# Changing a minibinder against a lotus thioredoxin

The target is Thioredoxin H-type 1-like from Nelumbo nucifera.

Target sequence: MQFSLQMGHVNSCSSEKYWNQYVKGSQKPVLVYFYLSYSGRSEQFYTDVADLARKHPNVNFFKVDVELLKSIAKAYDVNGTACVLLMPNENKELVVRGKFSKMDKEELEKFLKSHL

Starting binder sequence: AFLYRIYDESDLDNIRRRFPRHRLVRVTEAEARRILEERADEEGLMVFSYENDAGEDVYHVLLP

Predicted complex (target, then binder):
């Protein structure tokens, strides 16, 4: 069992415990890729997200299955394939900076850079 | 009940394969809204929506 956070990779978040410890505990910008396991387009977009994770090691990337972690997805008003960008505020709490639902790598990178 | 935004009918096919003992039943938007409001505490009840080629929202409920 590995609980490590790896820079330059999309880290799998499969529990609320992991979310609370590694996602909410991040001191760097966080991009959360919410996906639907039964969607082929969601699976295709993951390769684009993984490429961006390699290019942006200063951002912690995570993936979350919407069906598995419904409460987390609901808290961010996510019910499908989407990315949510979180950033630490002055109190080191992660707050939502933006949401991105278009499955387009170049537009996602523009979105990410515009908020970094 | 929880609403999942999917992409198209190929996602419905994948859902049918994943839940072979269930049925996807097409419902109206009003029926879907009623289910989501009135049966919110049923954790396993899934509602799916997508936009078809005509730009219309299509809803299905997954039933045992």
């Amino acid at each position: 069992m590995q609980f490590s956070l790896q820079m330059g990779h999309v880290n799998s978040c499969s529990s609320e415990k992991y979310w609370n410890q590694y996602v909410k505990g991040s001191q760097k910008p966080v991009l959360v890729y919410f996906y639907l396991s039964y969607s082929g387009r969601s699976e295709q977009f993951y390769t684009d997200v993984a490429d961006l994770a390699r290019k942006h090691p200063n951002v912690n990337f995570f993936k979350v299955d919407v069906e598995l972690l419904k409460s987390i997805a609901k808290a961010y008003d996510v019910n499908g394939t989407a990315c949510v960008l979180l950033m630490p505020n002055e109190n080191k709490e992660l707050v939502v900076r933006g949401k991105f639902s278009k499955m387009d790598k170049e537009e996602l990178e523009k979105f990410l850079k515009s908020h970094l | 009940a929880f609403l999942y935004r999917i992409y198209d009918e190929s996602d419905l096919d994948n859902i049918r394969r994943r839940f072979p003992r269930h049925r996807l039943v097409r419902v109206t938007e009003a029926e879907a809204r009623r289910i989501l409001e009135e049966r919110a505490d049923e954790e396993g009840l899934m509602v799916f929506s997508y936009e078809n080629d005509a730009g219309e929202d299509v809803y299905h409920v997954l039933l045992p």

All structures and shifts in binding described here are predictions from a computational model, not measurements.

1. The first mutant carries Y4L and Y7V. In the starting binder, Y4 on the first strand lies against target V66 and E67, and Y7 in the next loop reaches target R41 and M103. Computed binding goes up sharply, and this mutant becomes the baseline, the best design so far and the one that receives further changes. The binder shifts: L4 only grazes target N79, V7 settles against target Y38, and binder R5 gains a salt bridge to target E67. Smaller side chains may allow a better seating, though the two changes are not separated here.

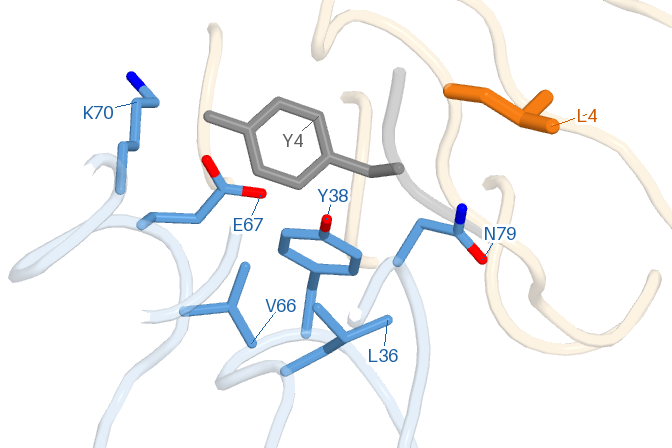
Y4L near target V66, E67 and N79, with the old side chain gray, the new one orange and target residues blue. Here and below, any dashes link polar atoms that lie close in one sampled model; a bond that most other predictions lack is treated as absent in the text.

2. Next come L4K, M46Q and F48V. Binder L4 grazes target N79, while on the third strand M46 brushes target Y38 and E67 and F48 rests against Y38. The mutant is far less likely to bind, by the model, and the baseline stays. No reliable placement emerges. Losing the ring beside Y38 is one plausible cause, and making two hydrophobic positions polar is another.

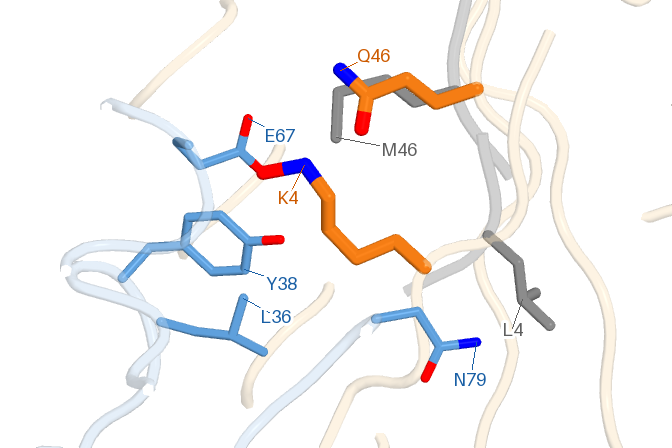
L4K and M46Q with target L36, Y38, E67 and N79.

3. L3N, R21N and D41G change three binder loop residues, none in lasting contact with the target. Together they are predicted to strengthen binding, and all three enter the baseline. The new residues also stay off the target. Elsewhere, binder R5 gains contact with target L36 and N79, and M46 with target E67, while I6 loses a backbone hydrogen bond to N79. Any benefit seems indirect, and the contacts do not show which change supplies it.

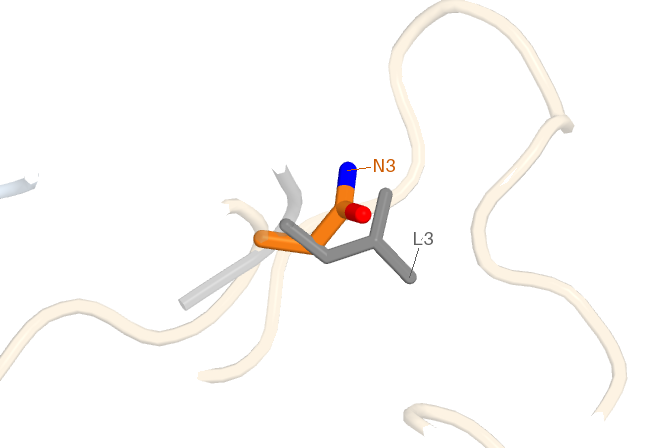
L3N, with no target residue close enough to draw.

4. D11L is a single change in the binder's first helix, where D11 touches target S39 and hydrogen-bonds to the backbone of G40. It is predicted to destabilize the complex greatly and is dropped. The model cannot settle on a bound arrangement. Target G40 lies at the start of a helix, where free backbone NH groups commonly welcome a carboxylate. Leucine cannot accept a hydrogen bond with its side chain, which probably accounts for the loss.

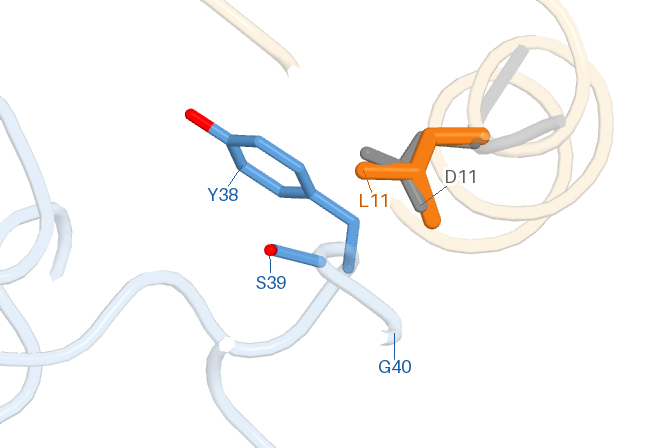
D11L laid onto the earlier design's pose, beside target Y38, S39 and G40.

5. V7Y restores the original tyrosine where the binder's valine sits against target Y38. Computed binding goes down steeply, so valine stays. The tyrosine reaches target S39, R41, S42 and M103 and hydrogen-bonds to T81, but the binder moves, and the backbones of A1 and L4 lose their hydrogen bonds to target N79. The large ring apparently makes its contacts at the cost of the overall fit. This suggests that Y7V contributed to the gain in mutant 1.

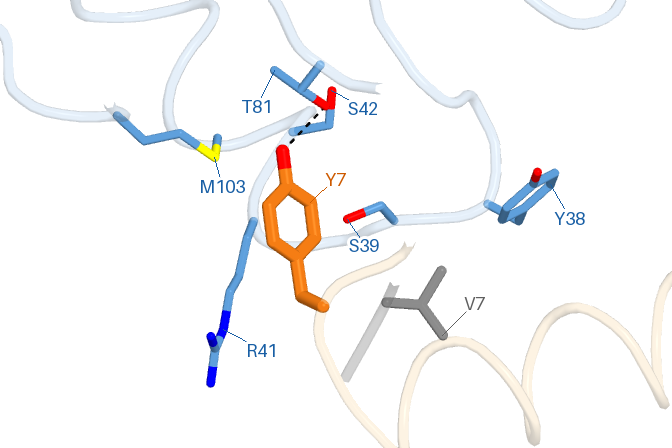
V7Y among target Y38, S39, R41, S42, T81 and M103.

6. This mutant combines L4F, R5I and D8N. The binder's L4 backbone bonds to target N79, R5 touches L36 and N79 and pairs with E67, and D8 pairs with target R41. The set is expected to hurt a great deal, and the baseline is unchanged. In a shifted pose, F4 has no lasting contact, I5 keeps only N79, and N8 touches R41 without a charge to offer. Removing both salt bridges is a likely cost, although the phenylalanine may also matter.

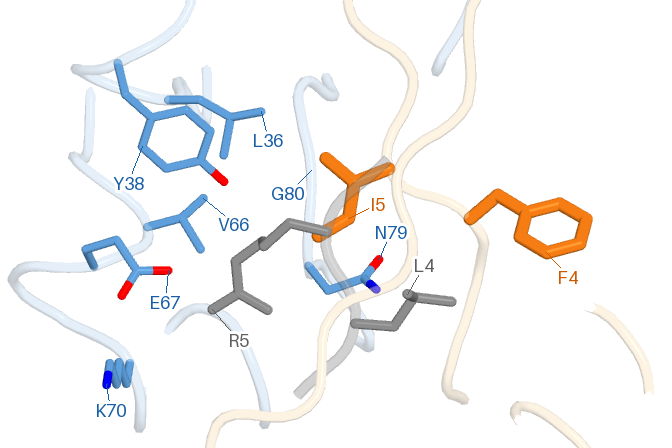
R5I and L4F near target L36, V66, E67 and N79.

7. F2Q, L4I and R5H all fall near the binder's N-terminus. F2 lies against target K70 and K74, L4 bonds through its backbone to N79, and R5 contacts L36, E67 and N79. By the model, the mutant is much less likely to bind, and it is set aside. Its position on the target is uncertain. Glutamine lacks a flat hydrophobic face for the lysines' carbon chains, and the short, mostly neutral histidine is a poor partner for E67, so either could contribute.

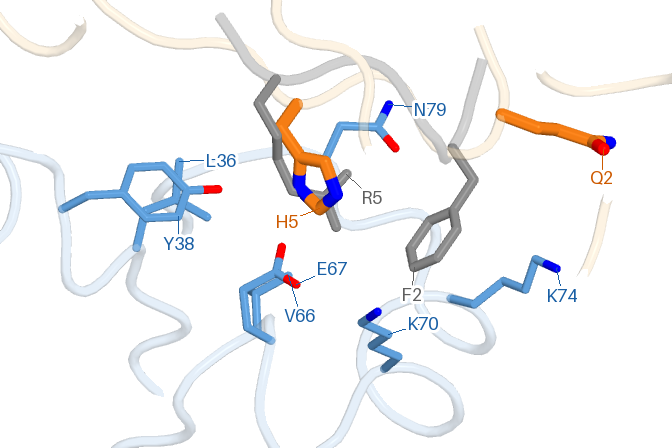
R5H and F2Q with target L36, E67, K70, K74 and N79.

8. F2N and R5K replace the binder's ring beside target K70 and K74 and its arginine beside L36, E67 and N79. The pair is predicted to weaken binding and is not kept. K5 preserves the E67 salt bridge and bonds to the N79 backbone, but no longer touches L36. N2 leaves the target lysines and only skims N79. Keeping the positive charge may explain why the loss is milder than in mutant 7, though other residues differ too.

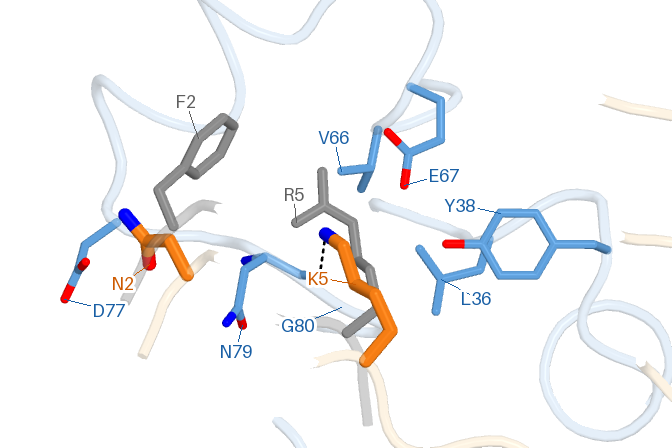
R5K and F2N near target L36, E67, D77 and N79.

9. I15L, in the binder's first helix, comes with F19Y in the loop beyond it. Both old residues press against target Y38. Computed binding goes down, and the baseline stands. L15 still meets Y38, but Y19 makes only glancing contact with it and with E67. Binder R18 also loses its contact with Y38. The cluster around this target ring seems sensitive even to a moved branch or an added hydroxyl.

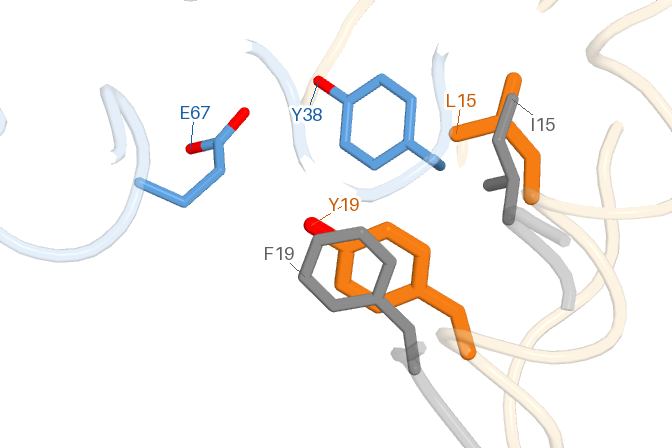
F19Y and I15L beside target Y38 and E67.

10. F2V, D11E and F48W alter three parts of the interface. Binder F2 covers target K70 and K74, D11 meets S39 and the G40 backbone, and F48 touches Y38. A large destabilization of the complex is predicted, and the mutant is discarded. There is no trustworthy pose to inspect. Glutamate keeps the charge of D11 but may be too long for its hydrogen bond. The smaller residue at 2 or the larger ring at 48 could equally be responsible.

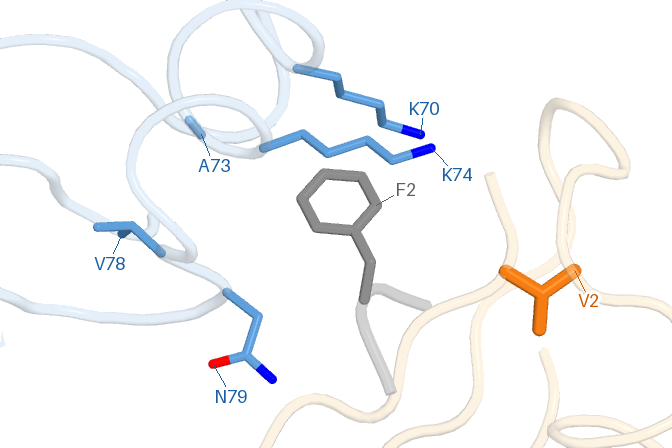
F2V laid onto the earlier design's pose, with target K70, A73, K74, V78 and N79.

11. V7F and I15R replace two branched hydrophobic binder residues that touch target Y38. They are expected to hurt severely, so neither is retained. The model finds no convincing way to dock the mutant. Phenylalanine may crowd position 7 as tyrosine seems to, while arginine brings a long, charged chain into a hydrophobic cluster.

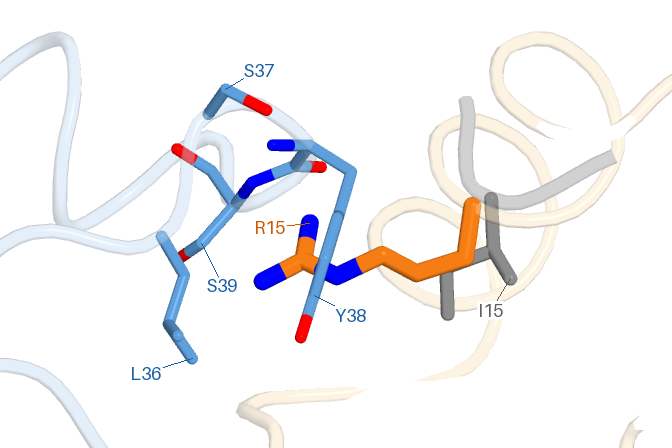
I15R laid onto the earlier design's pose, near target L36, S37, Y38 and S39.

12. Here I15L joins R18H and F19V, at three binder positions that all contact target Y38. The combination is predicted to weaken binding greatly, and the baseline holds. L15 and H18 remain against Y38, but V19 loses touch with the target. The binder shifts, and A1 and L4 give up their backbone bonds to target N79. Shorter side chains at 18 and 19 probably support the original seating less well.

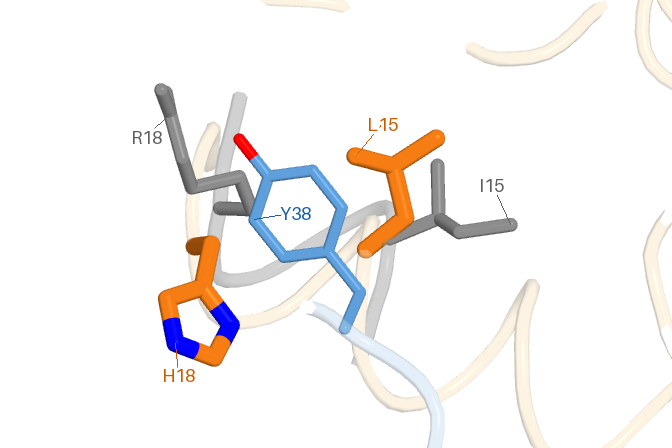
R18H and I15L beside target Y38, with the old binder laid onto the new pose.

13. L4Y, R5M and V7I act on the binder's first strand and adjoining loop. L4 has its backbone bond to target N79, R5 contacts L36, E67 and N79, and V7 meets Y38. Computed binding falls a long way, and the changes are dropped. M5 touches V66 and N79 but cannot form a salt bridge. Y4 just brushes N79, I7 hardly meets L36 and Y38, and binder D11 loses its bond to target G40. Lost charge and added bulk are both plausible causes.

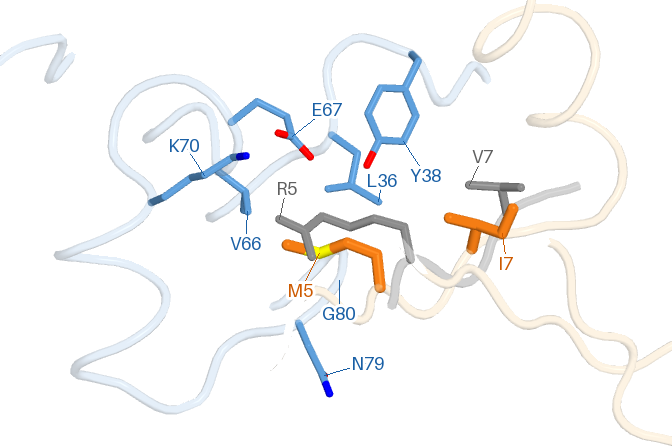
R5M and V7I with target L36, Y38, V66, E67 and N79.

14. G44E adds an acidic side chain to a binder loop where glycine has no regular target contact. The change is predicted to stabilize the complex and joins the baseline. E44 itself only brushes target K70. However, neighboring binder E43 now lies against target K74, forming a salt bridge, and F2 extends its contact to V78 and N79. Extra negative charge may suit these lysines, or replacing glycine may steady the loop and position E43.

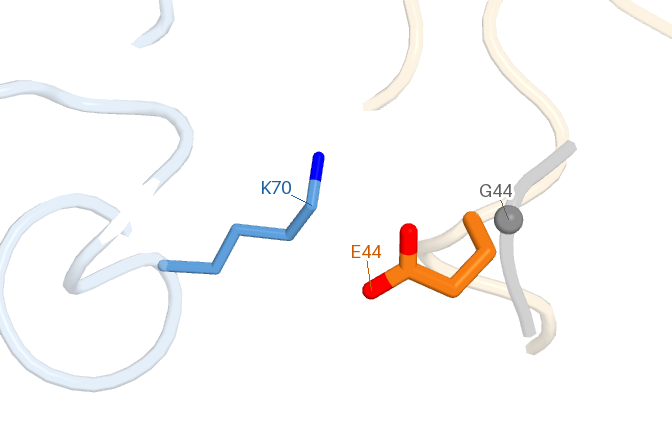
G44E near target K70.

15. The next changes are A1W, F2L and R5K. The binder's A1 backbone bonds to target N79, and F2 touches K70, A73, K74, V78 and N79. R5 meets L36 and pairs with E67, close to the like charge of K70. The model rates this mutant far less likely to bind, leaving the baseline in place. W1 keeps the backbone bond and K5 the salt bridge, but L2 reaches only K74 and N79. The L36 contact goes, as does binder E43's contact with K74. Leucine seems to cover this patch less well than phenylalanine, though it is not tested alone.

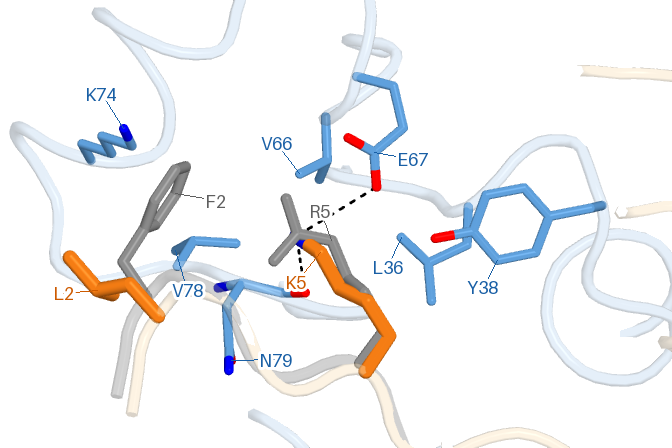
R5K and F2L with target L36, E67, K74, V78 and N79.

16. E44G returns glycine to the binder position that brushes target K70, and L62A shortens a fourth-strand residue with no persistent target contact. Together they are expected to hurt, and the baseline keeps E44 and L62. Neither new residue engages the target, and binder E43 loses its contact and salt bridge with target K74. This mirrors mutant 14 and supports an indirect role for E44, although L62A may add a cost of its own.

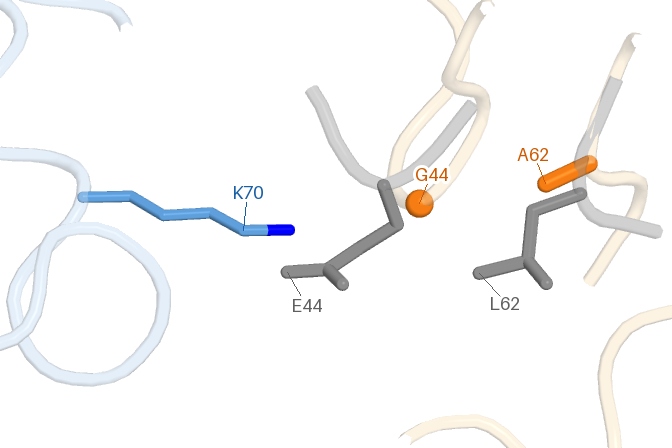
E44G and L62A, with target K70.

17. E43W and M46V replace the binder glutamate paired with target K74 and a methionine lightly touching E67 and K70. The predicted weakening of binding is large, and both are rejected. W43 lies against target S71 and K74, while V46 only skims K70. Binder F2 loses A73 and V78, and A1 loses its bond to N79. The tryptophan probably cannot make up for the salt bridge and may disturb F2 nearby.

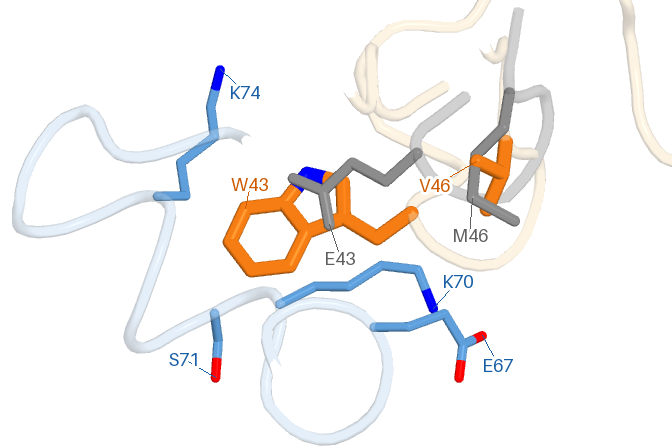
E43W and M46V near target E67, K70, S71 and K74.

18. D11Y, R18I and E44S come together. Binder D11 meets target S39 and G40, and E44 grazes K70. R18 lies along Y38, hydrogen-bonds to S37 and forms a salt bridge with D65. Computed binding drops heavily, so the baseline remains. The model gives no dependable pose. Removing D11 was very costly by itself in mutant 4 and may suffice here, so the worth of R18's polar contacts stays unresolved.

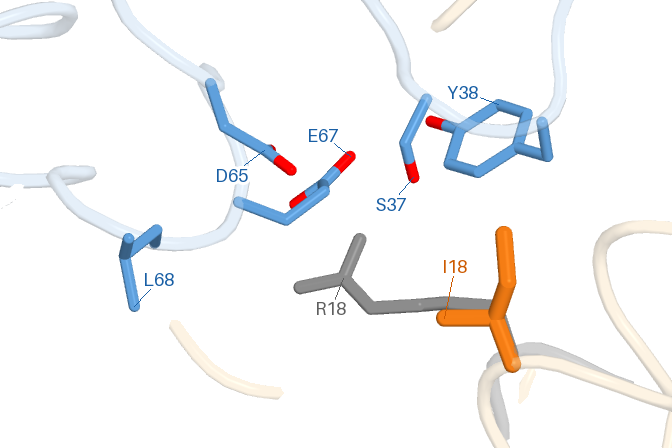
R18I laid onto the earlier design's pose, among target S37, Y38, D65, E67 and L68.

The best design overall is mutant 14, which carries L3N, Y4L, Y7V, R21N, D41G and G44E. It is predicted to bind far more strongly than the starting binder, and its modelled interface is confident.

Final binder sequence: AFNLRIVDESDLDNIRRRFPNHRLVRVTEAEARRILEERAGEEELMVFSYENDAGEDVYHVLLP

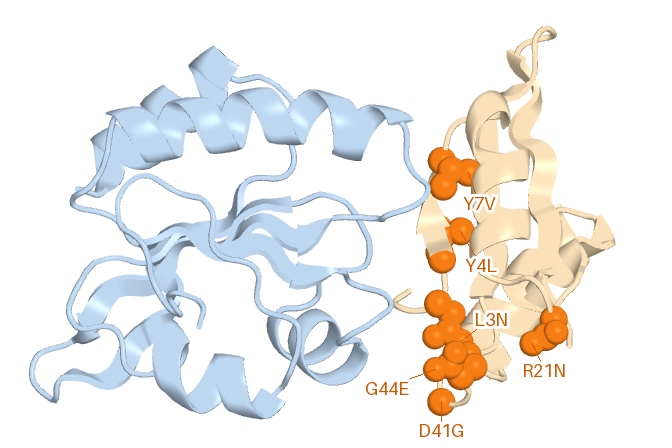
The final complex, with the target pale blue, the binder pale orange and side chains that differ from the start as orange spheres.

The predictions favor a binder that surrounds target Y38 with close-fitting hydrophobic side chains: a small valine at 7, isoleucine at 15, and phenylalanines at 19 and 48. Binder N14 and R18 add contact with that ring and hydrogen bonds along its loop. At the N-terminus, the preferred design spreads F2 over the target patch from K70 to N79, while the backbones of residues 1 and 4 bond to N79.

Around these contacts, the model favors well-placed charges: aspartate at 11 for the target's G40 backbone, D8 for target R41, R5 for E67, R18 for D65, and glutamates at 43 and 44 near K74 and K70. Single changes directly support V7, D11 and E44, whereas the other preferences rest on combined changes or on contacts alone. The predictions argue against an aromatic ring at 7, a hydrophobic residue at 11, a smaller residue at 2, and trading salt bridges for hydrophobic contact.